# Side-chain swaps in a nanobody against a TauD/TfdA-like protein

The binder covers a helical face near the C-terminus of a TauD/TfdA-like domain-containing protein from Gammaproteobacteria, along with neighboring loops and a strand. The surface is largely hydrophobic, with charged and polar groups among the nonpolar ones. All structures and binding outcomes described here are computed, not measured.

Target sequence: MLFSAYTEESLSGIGHVVQDIEQVNKYTDGLRERISGLFKSAESRFGVSFSVPSGSYFQIEGPFGLVRANLVYANEGNGTFGRVVLRKHTLDEQGREAWPEIWAFRILKDGDILMGDNGPRLHNSGNTPDEHRNVATQPLVESIVLSAMKPR

Starting nanobody sequence: QVQLQESGGGLVQAGGSLRLSCAASGNTDSIDVMGWYRQAPGKEREFVASIFWNGFTLYADSVKGRFTISRDNAKNTVYLQMNSLKPEDTAVYYCAVIKLSSEGGATLNLYWGQGTQVTVSS

Computed backbone of the complex, before any changes:
């Protein structure tokens, strides 16, 4: 029996995935900290609390209810990226807890953010000019709140 | 597509007031979020204020209590009332709009205006 676990494609694919995850991870804590800071510093008629429960990327709660964000890694032909999946706590027709996906955004290996899977690209990396960093984070926070308040 | 045109910028003395407007045109059905950002020379663009379709508002700490954002949904226009202006408020002010696409998947679109200059003299 012959194994091809070390073929050029399989070895190259594994190495690129690990490298991409490491690049994405350079931005994940900083992004979360900015998101937290914008929720804490923003004046709002609607209170929104922010926390980081164990095993989650973050959680928010407000008049819209409870939303939990989880970070996973996914791969497409252009490499591996972080995908933050937002799920909203609700009850199904039988009164049981449910967590439907309401939205997602991506953290790319260059630090940029993709709002949705196909949405606008926002510059939030150390490789972009400093003049764009705060701009990239605030539209994302607004989109997170929008997704929680306006179901698809 | 959505086009944004800011107006109302100008020169004003410290302590004065200005009101900015941003009119959206084009495919303007159901604009979800409208907001203002600003960029001073040599600095990064920063958030100022935003307002959602349902009246929910966000303000940067630096403008809290001095600036008021409002919108007229019938005119697809967002306003920024700026009071007690300081020289530190000098910047180009940009309008921004977030709109959900009606196509499947609820794609978000982000649009920017060209900016209007606000100069606050001491």
């Amino acid at each position: 029996m012959l194994f091809s676990a070390y073929t050029e494609e399989s070895l190259s694919g594994i190495g690129h995935v690990v490298q991409d995850i490491e690049q994405v991870n350079k931005y994940t804590d900083g992004l979360r900290e900015r998101i937290s800071g914008l929720f804490k510093s923003a004046e709002s008629r609607f209170g929104v609390s922010f926390s980081v429960p164990s095993g989650s990327y973050f959680q928010i709660e407000g008049p819209f209810g409870l939303v939990r964000a989880n970070l996973v890694y996914a791969n497409e032909g252009n490499g591996t990226f972080g995908r933050v999946v937002l799920r909203k706590h609700t009850l199904d027709e039988q009164g049981r807890e449910a967590w439907p996906e309401i939205w997602a955004f991506r953290i790319l290996k260059d630090g940029d953010i993709l709002m949705g899977d196909n949405g606008p690209r926002l510059h939030n990396s150390g490789n972009t000019p400093d003049e764009h960093r705060n701009v990239a984070t605030q539209p994302l926070v607004e989109s997170i709140v929008l997704s929680a308040m306006k179901p698809r | 597509q959505v086009q944004l045109q800011e107006s109302g910028g100008g020169l004003v003395q410290a302590g004065g007031s200005l009101r900015l407007s941003c009119a959206a045109s084009g495919n303007t059905d159901s604009i979800d979020v409208m907001g203002w950002y600003r960029q001073a020379p040599g600095k990064e663009r920063e958030f100022v204020a935003s307002i959602f379709w349902n009246g929910f508002t966000l303000y940067a700490d630096s403008v809290k209590g001095r600036f008021t954002i409002s919108r007229d949904n019938a005119k697809n226009t967002v306003y920024l009332q700026m009071n007690s202006l300081k020289p530190e408020d000098t910047a180009v002010y940009y309008c921004a709009v977030i709109k959900l696409s009606s196509e499947g998947g609820a794609t978000l679109n982000l649009y920017w205006g060209q900016g209007t200059q606000v100069t606050v003299s001491s």

Numbering runs sequentially along each chain and follows no antibody scheme. Every swap is in the binder, and each step is compared with the template, the best design up to that point.

## 1. Ser50→Asn/Asn109→Met

Swap in Ser50→Asn/Asn109→Met and the binder is predicted to end up much weaker. In the template, Ser50 of CDR2 hydrogen-bonds to target Glu142, while Asn109 of CDR3 only grazes target Pro120. The variant has no reliable modelled placement. The longer asparagine may disturb the hydrogen bond, although methionine could also be responsible.

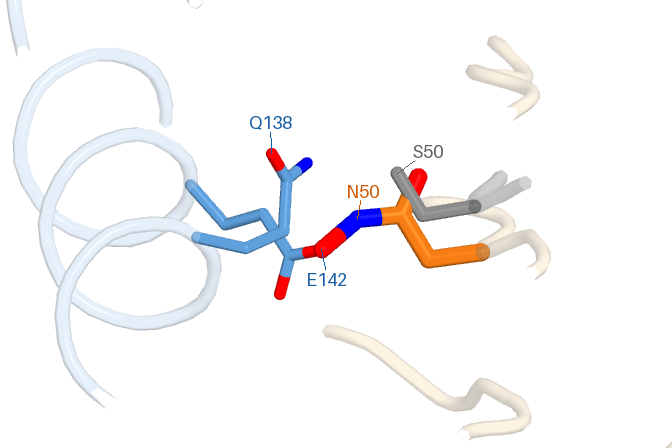
Ser50→Asn near target Gln138 and Glu142, with the old side chain gray, the new one orange and target residues blue. These views use one predicted model apiece and draw its polar contacts as dashes; the description keeps to bonds found in a majority of the models.

## 2. Asp32→Glu/Phe56→Tyr

Carrying Asp32→Glu/Phe56→Tyr, the binder is expected to bind far worse than the template. Asp32 of CDR1 lies against target Leu146 and forms a salt bridge with Lys150. Phe56 of CDR2 rests on target Ser44, Phe46 and Val145. The variant's position is uncertain, so either a lengthened acid or an added ring hydroxyl might be the poor fit.

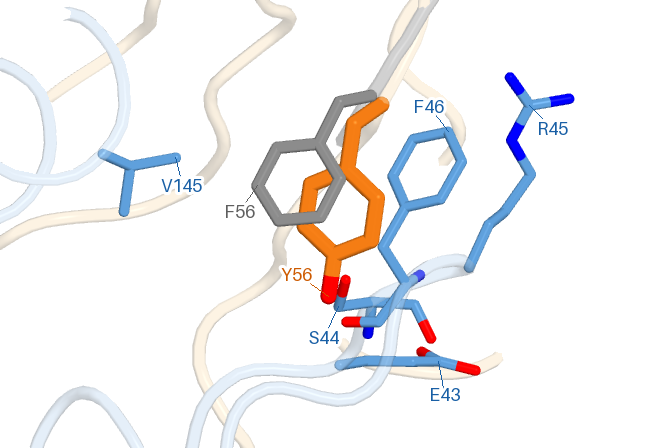
Phe56→Tyr, overlaid on the template's pose, near target Ser44, Arg45, Phe46 and Val145.

## 3. Phe52→Met/Ala106→Gly

For Phe52→Met/Ala106→Gly, predicted binding is much lower, with no dependable docking. Phe52 of CDR2 covers target Glu142, Val145 and Leu146, whereas Ala106 of CDR3 makes no consistent contact. Flexible methionine may replace the flat ring poorly, and glycine may loosen the loop.

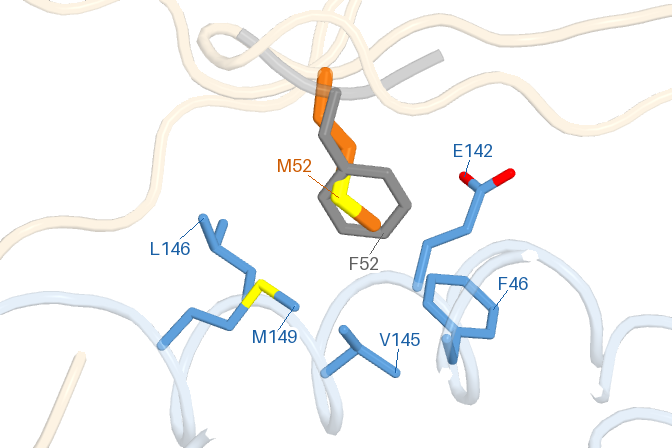
Phe52→Met beside target Glu142, Val145 and Leu146.

## 4. Val33→Thr/Tyr59→Leu

With Val33→Thr/Tyr59→Leu, the modelled binder becomes far weaker and finds no clear placement. Val33 of CDR1 only brushes target Glu142 and Leu146, and Tyr59 of CDR2 brushes target Ser41. Such light contacts do not explain the loss.

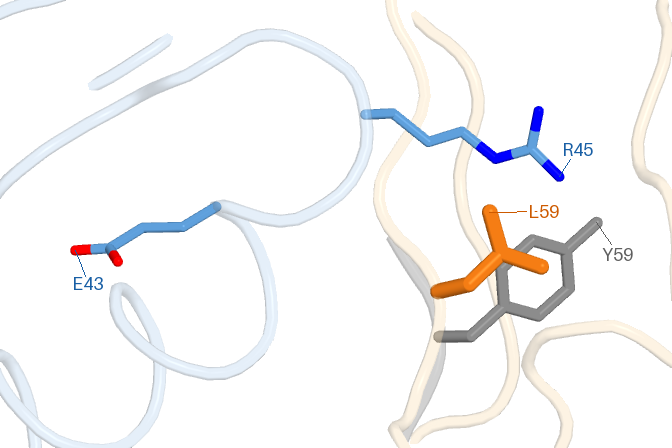
Tyr59→Leu near target Glu43 and Arg45.

## 5. Asp32→Glu/Phe52→Tyr

Carrying Asp32→Glu/Phe52→Tyr, the binder is predicted to bind far worse, and its orientation is unresolved. The swaps alter the salt bridge partner of target Lys150 and the ring over target Glu142, Val145 and Leu146. Glu32 is shared with step 2, which makes it a suspect, but it is never tested alone.

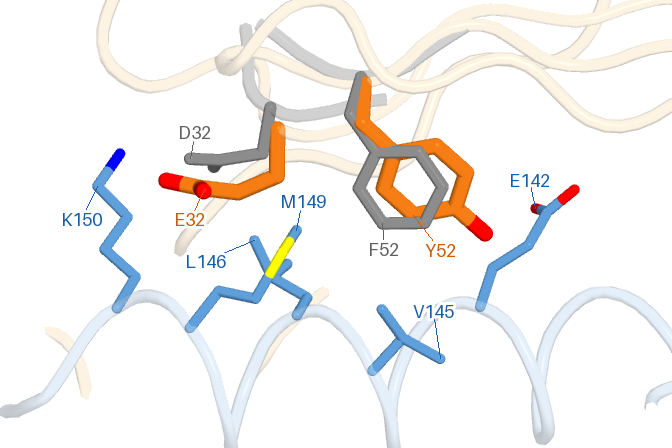
Asp32→Glu/Phe52→Tyr, overlaid on the template's pose, near target Glu142, Leu146 and Lys150.

## 6. Lys99→Met/Leu100→Phe

For Lys99→Met/Leu100→Phe, predicted binding is higher. Position 99 of CDR3 has no lasting target contact with either side chain. Leu100 touches target Leu146, and Phe100 keeps that contact while reaching target Arg152. The broader ring plausibly covers more surface, although an indirect effect of methionine cannot be excluded. This variant becomes the template.

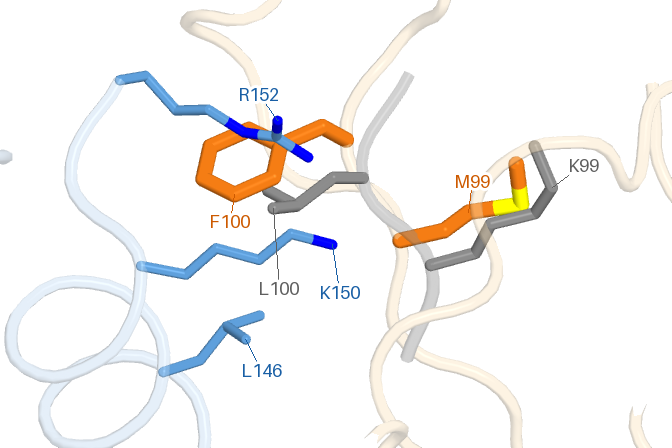
Lys99→Met/Leu100→Phe near target Leu146, Lys150 and Arg152.

## 7. Leu110→Asp

Swap in Leu110→Asp and the binder is expected to end up much weaker, lacking a trustworthy bound position. Leu110 of CDR3 sits against target Met115, Pro120 and Pro139. Aspartate probably loses that hydrophobic packing and brings a charge onto a patch that cannot compensate for its lost water.

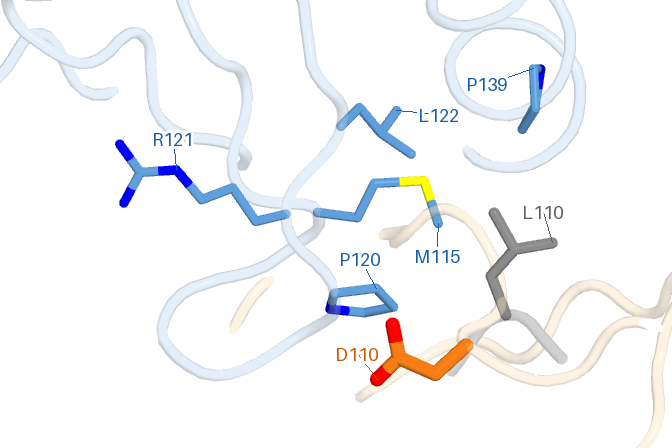
Leu110→Asp, overlaid on the template's pose, among target Met115, Pro120 and Pro139.

## 8. Ser50→Arg

Carrying Ser50→Arg, the binder is computed to bind far worse than the template. Arginine could in principle pair with target Glu142, serine's hydrogen-bond partner, yet no convincing complex emerges. The site probably lacks room for so long a side chain.

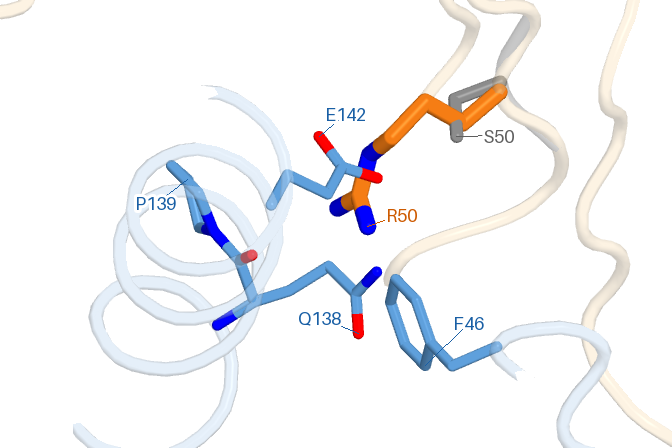
Ser50→Arg, overlaid on the template's pose, near target Gln138, Pro139 and Glu142.

## 9. Leu108→Val

For Leu108→Val, modelled binding is higher. Leu108 of CDR3 leans on target Ser143, whereas Val108 meets the more hydrophobic Trp103 and Pro120. Elsewhere, binder Val33 gains contact with target Leu146, binder Phe52 with target Phe46, and binder Thr57 hydrogen-bonds to target Arg45. Binder Phe100 loses target Arg152. The compact valine seems to let the interface settle differently, and it is carried forward.

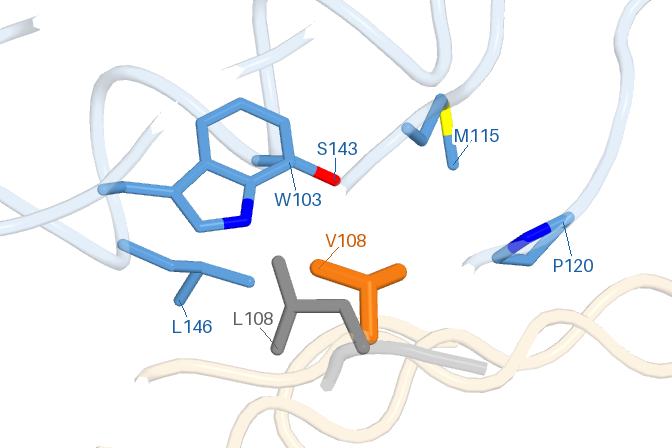
Leu108→Val near target Trp103, Pro120 and Ser143.

## 10. Phe100→Leu/Ala106→Gly

Swap in Phe100→Leu/Ala106→Gly and the predicted result is a weaker binder. Phe100 now spans target Trp103, Leu146, Ser147 and Lys150, of which leucine retains only Leu146. Gly106 trades alanine's packing on target Trp103 for a backbone hydrogen bond. Binder Val108 gains target Met115, but binder Ser102 loses its hydrogen bond to the backbone of target Pro151. Reduced coverage at position 100 is a likely contributor, consistent with step 6.

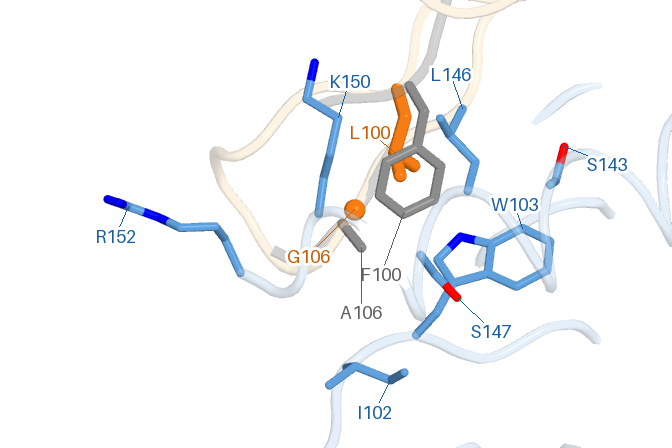
Phe100→Leu/Ala106→Gly near target Trp103, Leu146, Ser147 and Lys150.

## 11. Ser50→Arg

Carrying Ser50→Arg, this time alongside Val108, the binder is again predicted to bind far worse. Serine still hydrogen-bonds to target Glu142 in the template, and the arginine variant again cannot be placed reliably. The revised interface appears no more accommodating.

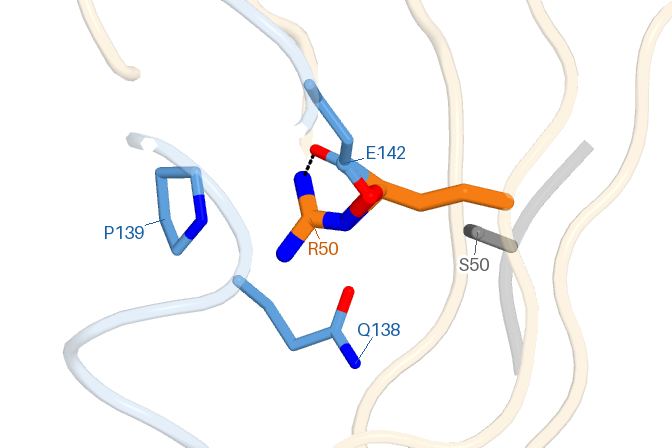
Ser50→Arg beside target Gln138, Pro139 and Glu142.

## 12. Ser50→Ile

For Ser50→Ile, expected binding is much lower, and the docking is uncertain. Isoleucine adds bulk and cannot replace the hydroxyl's hydrogen bond to target Glu142. Together with asparagine and arginine, it suggests that larger side chains fit poorly here whatever their polarity.

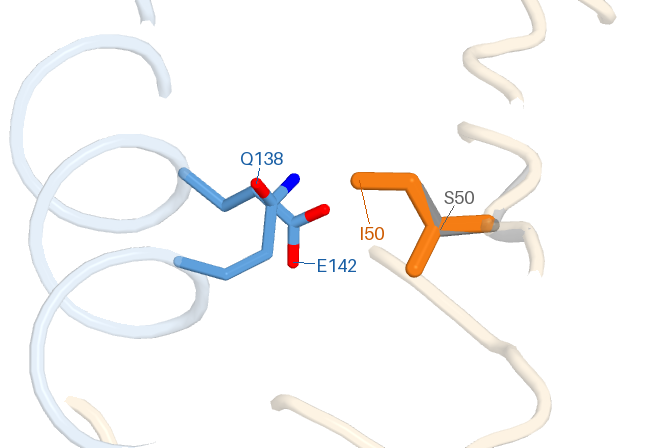
Ser50→Ile, overlaid on the template's pose, near target Gln138 and Glu142.

## 13. Phe56→Leu/Ser102→Thr

Swap in Phe56→Leu/Ser102→Thr and the binder is predicted to end up stronger. By now Phe56 only skims target Arg45 and Met149, whereas Leu56 nestles against target Arg45 and Phe46. Binder Leu58 also shifts from target Ala42 to Arg45. In CDR3, Ser102 hydrogen-bonds to the backbone of target Pro151 and, through its own backbone, to Arg152. Thr102 gives up these bonds and rests against Arg152. Closer packing may outweigh the lost bonds, but neither swap can be credited separately. Both enter the template.

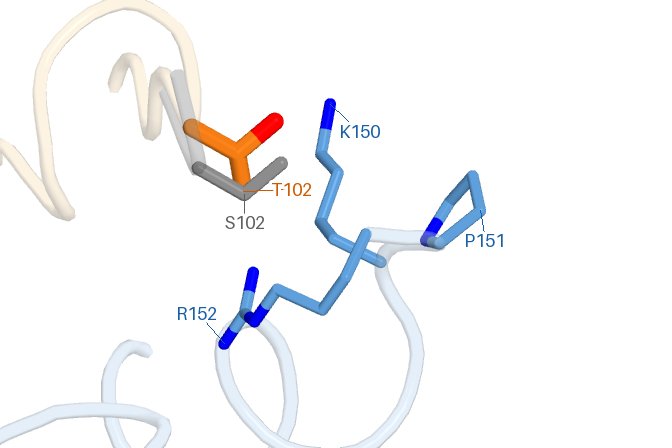
Ser102→Thr near target Lys150, Pro151 and Arg152.

## 14. Phe100→Pro/Leu110→Asn

Carrying Phe100→Pro/Leu110→Asn, the binder is expected to bind far worse, with no well-defined complex. Phe100 covers target Trp103, Leu146 and Ser147 and makes a backbone hydrogen bond to Lys150. Proline removes the aromatic ring and constrains the backbone. Asparagine puts a polar group on target Met115, Pro120 and Pro139, echoing step 7. Either change could account for the loss.

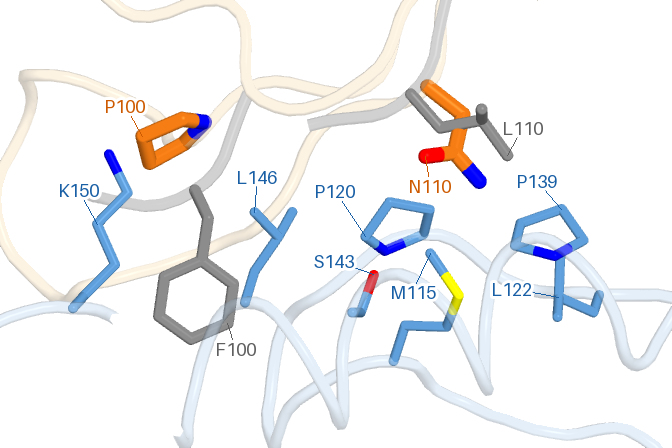
Phe100→Pro/Leu110→Asn, overlaid on the template's pose, near target Met115, Pro120, Pro139, Leu146 and Lys150.

## 15. Val33→Ser/Phe52→Tyr

For Val33→Ser/Phe52→Tyr, computed binding is lower. Both new residues hydrogen-bond to target Glu142, and both lose their predecessors' contact with target Leu146. Tyr52 still lies against target Phe46 and Glu142. Binder Asp32 gains packing on target Lys150 and binder Phe100 on target Ser143, while binder Leu58 leaves target Arg45. The new hydrogen bonds apparently do not repay the lost hydrophobic cover.

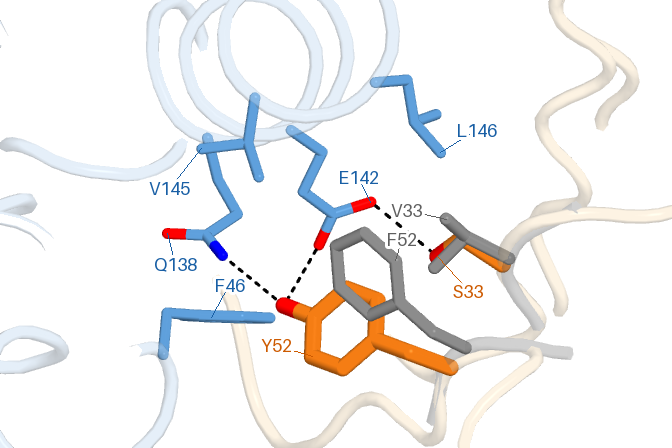
Val33→Ser/Phe52→Tyr near target Phe46, Glu142 and Leu146.

## 16. Thr107→Pro/Val108→Ile

With Thr107→Pro/Val108→Ile, the binder is predicted to become much weaker. Thr107 of CDR3 has no consistent contact, and Pro107 just grazes target Asn118. Ile108 keeps target Trp103 but exchanges Pro120 for Met115 and Ser143. Binder Trp53 gains target Lys150, yet CDR3 loses the Phe100 backbone bond to Lys150, the Thr102 contact with target Arg152 and the Ala106 contact with Trp103. Proline's rigidity, isoleucine's extra bulk or both may displace the loop.

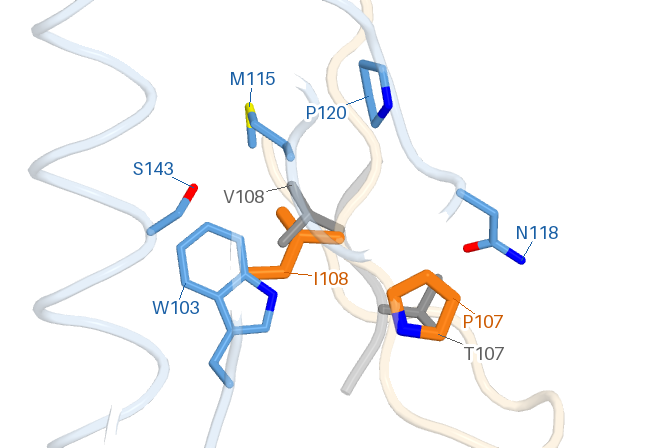
Thr107→Pro/Val108→Ile near target Trp103, Met115, Asn118, Pro120 and Ser143.

## What the target asks of a binder

The best design is the template from step 13, carrying Phe56→Leu/Lys99→Met/Leu100→Phe/Ser102→Thr/Leu108→Val. It is predicted to bind far better than the starting nanobody, with a confidently modelled interface.

Final sequence: QVQLQESGGGLVQAGGSLRLSCAASGNTDSIDVMGWYRQAPGKEREFVASIFWNGLTLYADSVKGRFTISRDNAKNTVYLQMNSLKPEDTAVYYCAVIMFSTEGGATVNLYWGQGTQVTVSS

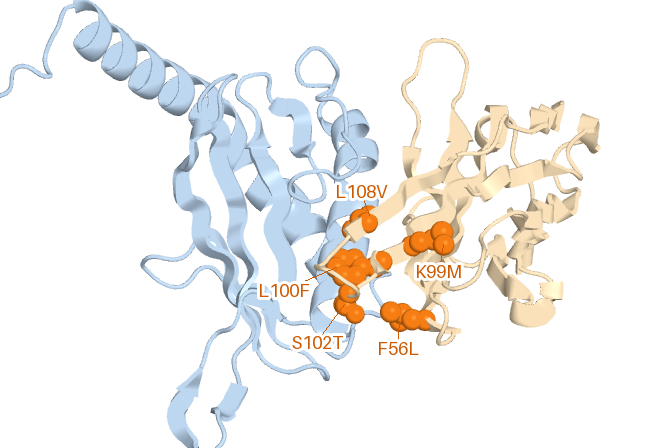
The final complex, with the target pale blue, the binder pale orange and side chains that differ from the start as orange spheres.

The predictions favor hydrophobic cover of the target helix and its flanks. Binder Val33, Phe52, Trp53 and Phe100 converge on target Leu146, with the ring at position 100 extending to target Trp103. Compact Val108 suits target Trp103 and Pro120, and nonpolar Leu110 suits target Met115, Pro120 and Pro139. At the edges, binder Leu56 and Leu58 meet target Arg45 and Phe46, and binder Thr102 meets target Arg152, although Leu56 and Thr102 are supported only as a pair. Binder Tyr37, Arg45, Phe47 and Ile98 cover the helix from target Val135 to Pro139 but, like Trp53, are never varied.

Among polar contacts, the predictions favor keeping small Ser50 against target Glu142 and, less certainly, Asp32 against target Lys150. They disfavor larger side chains at binder position 50 and a charged or polar one at 110. On the evidence of paired swaps, they also argue against prolines at binder positions 100 and 107, and against trading cover of target Leu146 for extra hydrogen bonds.